# A nanobody against the addiction module toxin RelE

The target is the addiction module toxin RelE: MFKIKFKESVAKDLKKISKVEISKILTKIETDLPTKAEILPNLKGEFLGLKKYRIGDYRVIFCLLDETTILITRIGHRGSVYKVK

The starting nanobody, numbered sequentially along its chain: QVQLQESGGGLVQAGGSLRLSCAASGRTFRDSAMGWFRQAPGKEREFVATISWSGGSTYYTDSVKGRFTISRDNAKNTVYLQMNSLKPDDTAVYYCAAGGPGFEPGYNELFYKYWGQGTQVTVSS

All structures here are computer models, and the effects on binding are predicted from them, not measured.

## CDR3 and its neighbours on the target

The first mutation, G99L, replaces a CDR3 glycine that has no steady contact with the target. Here the mutation is predicted to raise binding, and the mutant becomes the reference, the design against which the next is compared. Leu99 makes no steady contact either. Elsewhere, the binder's Asp31 leaves target Met1, its Phe103 leaves Leu26, and its Tyr107 loses a hydrogen bond to Glu8. These losses do not explain the gain, which may come from a change in loop shape.

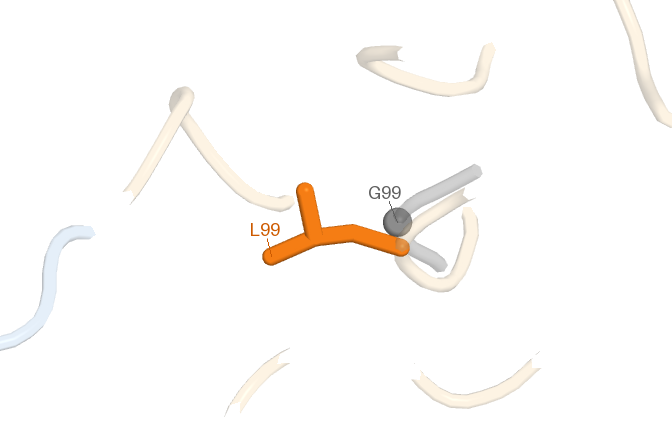
G99L, with no target residue close enough to draw; close-ups show the old side chain in gray, the new one in orange and target residues in blue. Here and below, any dashes link polar atoms that lie close in one sampled model; the discussion ignores those that don't recur across predictions.

G106E alters a CDR3 glycine that only grazes target Glu8. In this mutant, the modelled bond with the target is stronger than in the reference, so Glu106 is kept. It lies against Phe6, a strand residue of the target, while the binder's Phe103 regains Leu26 and its Tyr107 moves off Glu8. Glutamate's methylene groups can cover an aromatic surface that glycine cannot reach, which may account for the gain.

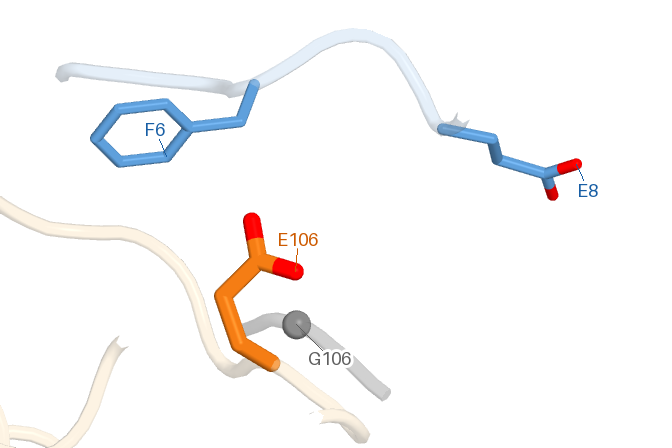
G106E with target Phe6 and Glu8.

L110V shortens a CDR3 leucine resting on Leu14 and Lys15 in a target helix. For this mutant, we would expect binding on par with the reference, and Leu110 stays. Valine keeps Leu14 and trades Lys15 for Ala11, so one small nonpolar contact apparently substitutes for another.

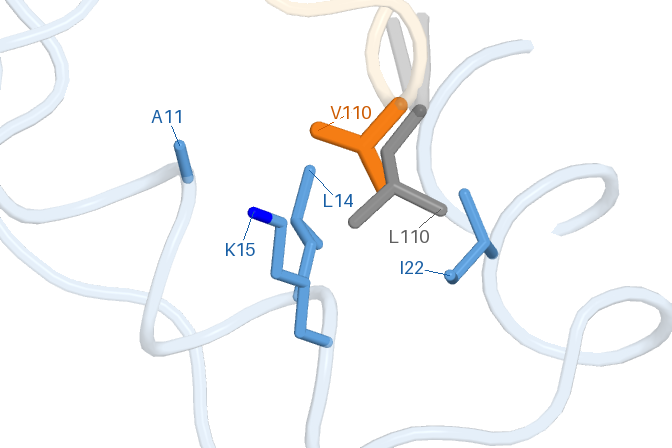
L110V with target Ala11, Leu14, Lys15 and Ile22.

G100P changes a CDR3 glycine at the fringe of Glu30, on another helical stretch of the target. Predicted binding improves after this mutation, which is carried forward. The proline ring now packs against Glu30. Proline also restricts the backbone, so it may help both by adding contact and by holding the loop in a suitable shape.

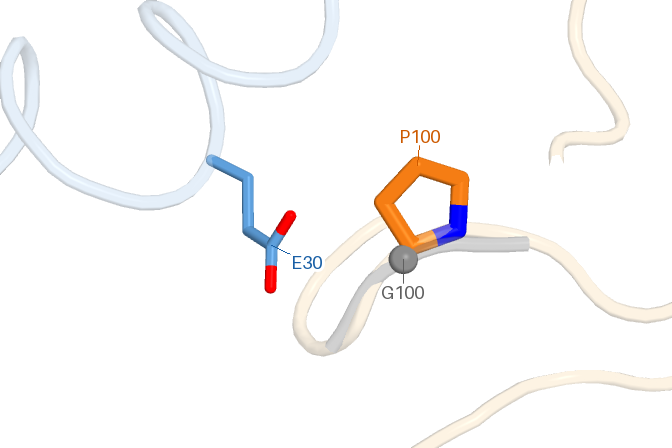
G100P with target Glu30.

L110W puts the largest aromatic side chain in place of the binder leucine that touches target Leu14 and Lys15. Here the mutation lowers predicted binding sharply and is discarded. Tryptophan keeps both contacts and reaches target Ile22, and the binder's Phe111 gains Leu26. The added contacts do not explain the loss, though a bulky, rigid ring may be hard to seat against this helix.

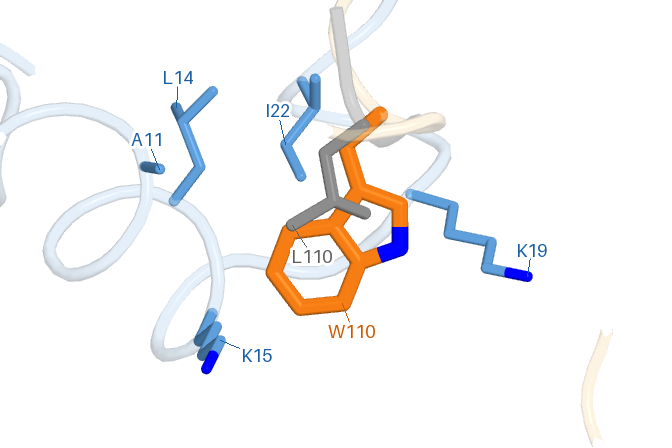
L110W with target Ala11, Leu14, Lys15, Lys19 and Ile22.

## Around Phe6 and Glu30 of the target

E106T exchanges the binder glutamate lying on target Phe6 for a shorter, branched residue. In this mutant, the computed bond with the target is far weaker than in the reference, and Glu106 remains. Threonine finds no steady contact, and the binder's Asn108 also loses target Ala11. The position probably needs enough reach to meet Phe6, and branching next to the backbone may disturb the loop as well.

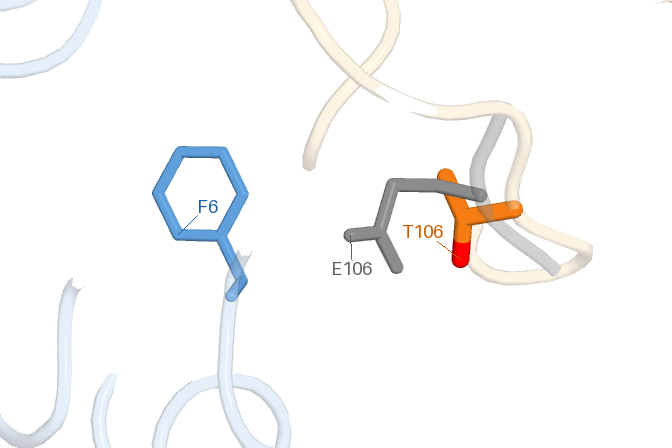
E106T with target Phe6.

F103M replaces a CDR3 phenylalanine that sits among the target's strand residues Ile4 and Phe6 and helix residues Leu26, Ile29 and Glu30. For this mutant, we would expect much weaker binding than for the reference, so Phe103 is retained. The model gives no reliable placement for the mutant, and its contacts cannot be described. A flat, rigid ring plausibly anchors the loop between strand and helix in a way that flexible methionine cannot.

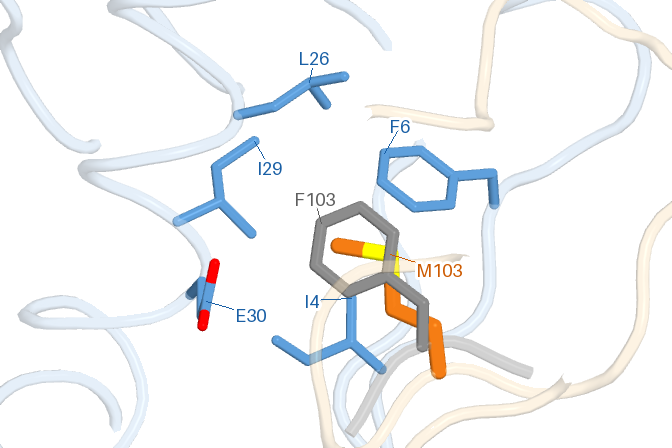
F103M with target Ile4, Phe6, Leu26, Ile29 and Glu30.

P101A and N108S come together in CDR3, where Pro101 touches target Glu30 and Asn108 touches target Ala11. Modelled binding improves, and both mutations enter the reference. Ala101 still packs against Glu30 and adds a hydrogen bond to it through the backbone, while Ser108 only brushes Ala11. Unlike proline, alanine has a backbone NH to donate, which offers a possible reason for the gain. Neither mutation is tested alone, however, so the credit belongs to the pair.

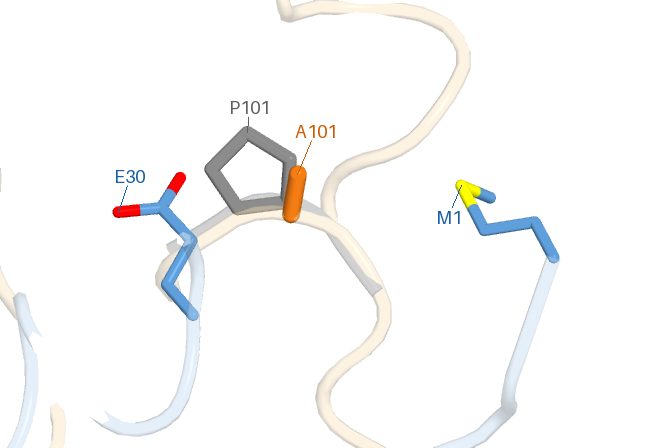
P101A with target Met1 and Glu30.

## The helix bearing Leu14 and the strand edge at Ile4

L110Y places a phenolic ring where the binder's leucine meets target Leu14 and Lys15. Here the mutation is predicted to lower binding, and it is dropped. Tyrosine touches the same residues, so the contacts alone give no explanation. Taken with tryptophan, it suggests that this site suits a compact aliphatic group better than an aromatic one.

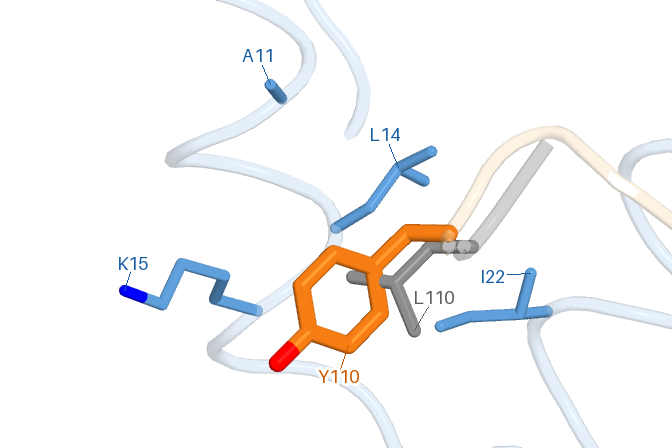
L110Y with target Ala11, Leu14, Lys15 and Ile22.

F111V shrinks a CDR3 phenylalanine that spans target Phe6 and the helix residues Val10, Ala11 and Leu14. In this mutant, the predicted bond with the target is far weaker than in the reference, and Phe111 stays. Valine holds only Phe6, although the binder's Glu104 picks up target Lys3. The small side chain seems to leave the nonpolar face of the helix uncovered.

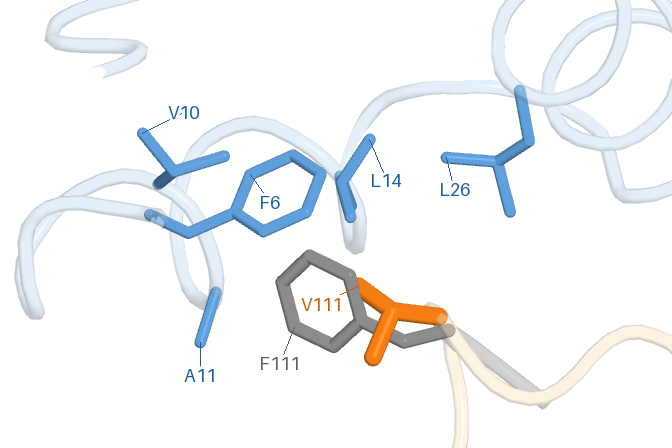
F111V with target Phe6, Val10, Ala11, Leu14 and Leu26.

R27I in CDR1, W53S in CDR2 and G102K in CDR3 are made together. Arg27 and Trp53 have no steady target contact, whereas Gly102 forms a backbone-to-backbone hydrogen bond with target Ile4. For this mutant, we would expect stronger binding than for the reference, and all three mutations are adopted. Lys102 preserves the hydrogen bond, which needs no particular side chain, and Ile27 and Ser53 remain without steady contacts. The contacts do not account for the gain, and it cannot be assigned to any one mutation.

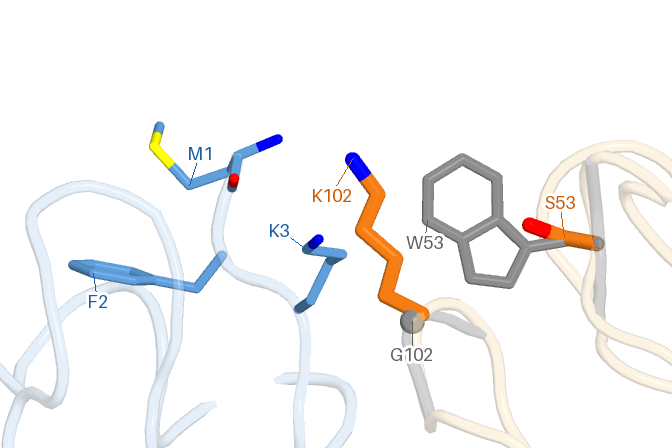
G102K and W53S with target Met1, Phe2 and Lys3.

L110P substitutes proline for the binder leucine on target Leu14 and Lys15. Computed binding deteriorates, so the reference is unchanged. Proline touches only Leu14. Valine also gives up Lys15, with no predicted penalty, but it gains Ala11. Proline has no such compensation and may also bend the backbone unfavorably beside the binder's Phe111.

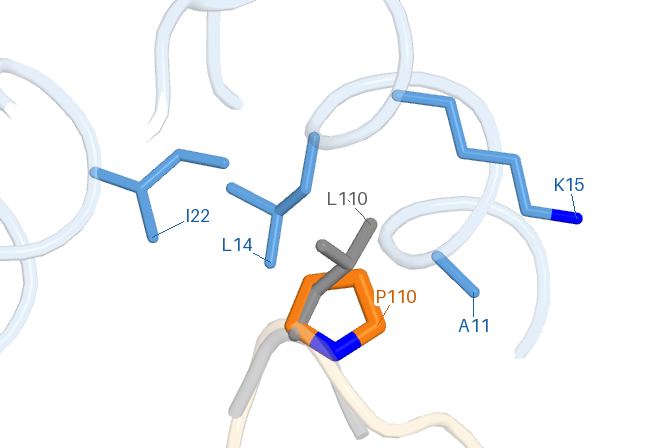
L110P with target Ala11, Leu14, Lys15 and Ile22.

F111M swaps the binder ring covering target Phe6, Val10, Ala11 and Leu14 for a flexible thioether chain. Here the mutation lowers predicted binding and is not kept. Methionine reaches Phe6, Val10 and Leu14 but misses Ala11, while the binder's Leu110 gains target Ile22. Its length probably preserves more of the packing than valine does, without matching the breadth of a ring.

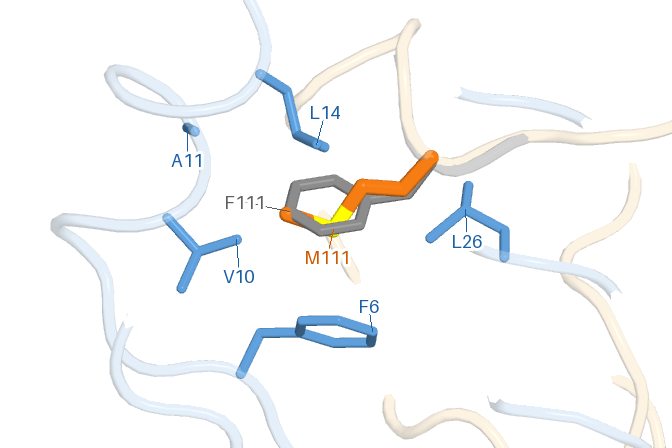
F111M with target Phe6, Val10, Ala11, Leu14 and Leu26.

F111I puts a branched aliphatic residue in place of the same phenylalanine, between target Phe6 and the helix. In this mutant, the modelled bond with the target is weaker than in the reference, which keeps Phe111. Isoleucine touches Phe6 and Leu14 but loses Val10 and Ala11. The binder's Glu106 gains a hydrogen bond to the Phe6 backbone, while its Ala101 loses packing on Glu30 and its Phe103 on Leu26. Hydrophobicity alone appears insufficient at position 111, and a poor fit there may shift the rest of the loop.

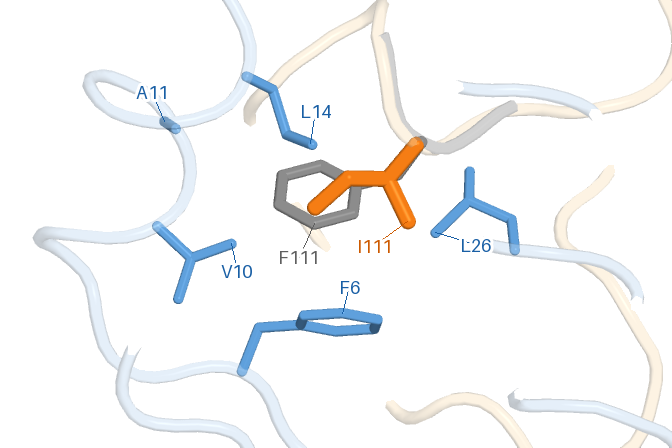
F111I with target Phe6, Val10, Ala11, Leu14 and Leu26.

K102H and E106W change the binder lysine whose backbone pairs with target Ile4 and the glutamate resting on target Phe6. For this mutant, we would expect weaker binding than for the reference, and neither mutation is retained. His102 keeps the backbone bond and adds target Met1. Trp106 spreads over Phe6, Lys7 and Glu8, and the binder's Tyr107 again touches and hydrogen-bonds to Glu8. The broader contact does not explain the decline, and either mutation or both could be responsible.

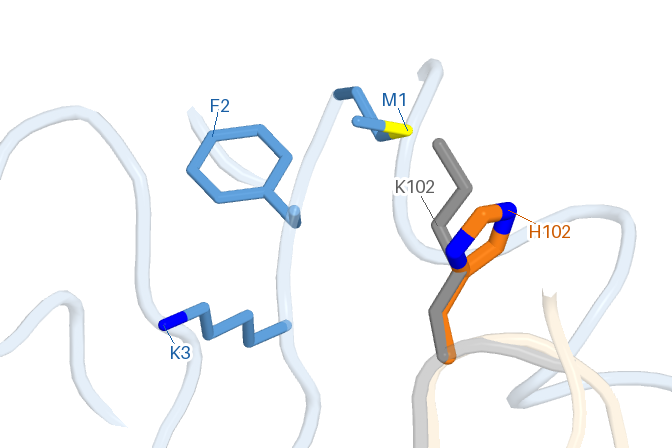
K102H with target Met1, Phe2 and Lys3.

F111Y adds a hydroxyl to the binder ring that lies on target Phe6, Val10, Ala11 and Leu14. Predicted binding remains comparable, and the reference keeps phenylalanine. Tyrosine preserves all of this packing and hydrogen-bonds to the backbone of Ala11. The ring appears to be what matters, and the new bond may merely repay the cost of removing water from the hydroxyl.

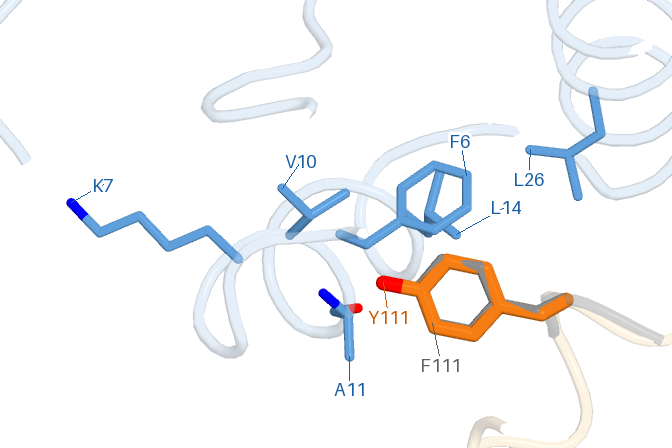
F111Y with target Phe6, Lys7, Val10, Ala11, Leu14 and Leu26.

## What RelE asks of a binder

The best design carries R27I, W53S, G99L, G100P, P101A, G102K, G106E and N108S. It is predicted to bind far better than the starting nanobody, and its interface is modelled with confidence.

Its sequence is: QVQLQESGGGLVQAGGSLRLSCAASGITFRDSAMGWFRQAPGKEREFVATISSSGGSTYYTDSVKGRFTISRDNAKNTVYLQMNSLKPDDTAVYYCAALPAKFEPEYSELFYKYWGQGTQVTVSS

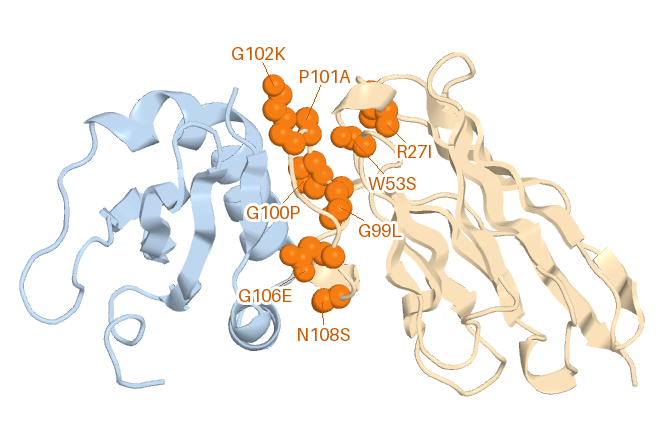
The final complex, with the target in pale blue, the binder in pale orange and side chains that differ from the start as orange spheres.

The predictions favor an interface carried by CDR3 and anchored by two aromatic rings. The binder's Phe103 sits among target Ile4, Phe6, Leu26, Ile29 and Glu30, while phenylalanine or tyrosine at 111 covers Phe6, Val10, Ala11 and Leu14. Next to it, position 110 does best with leucine or valine against Leu14, and position 106 with glutamate reaching Phe6.

Around these anchors, the favored design pairs the backbones of Lys102 and Glu104 with target Ile4. It meets target Glu30 with packing from Pro100 and Ala101, a backbone hydrogen bond from Ala101 and a salt bridge from Lys113, which also hydrogen-bonds to Thr27. Positions 104 and 113 are never varied, so their importance is inferred from contacts alone.

The predictions disfavor methionine at 103, the nonaromatic residues tried at 111, aromatic rings or proline at 110, threonine at 106, and the combination of His102 with Trp106. Touching more of the target is not enough: in these models, RelE rewards side chains whose size and shape suit each site.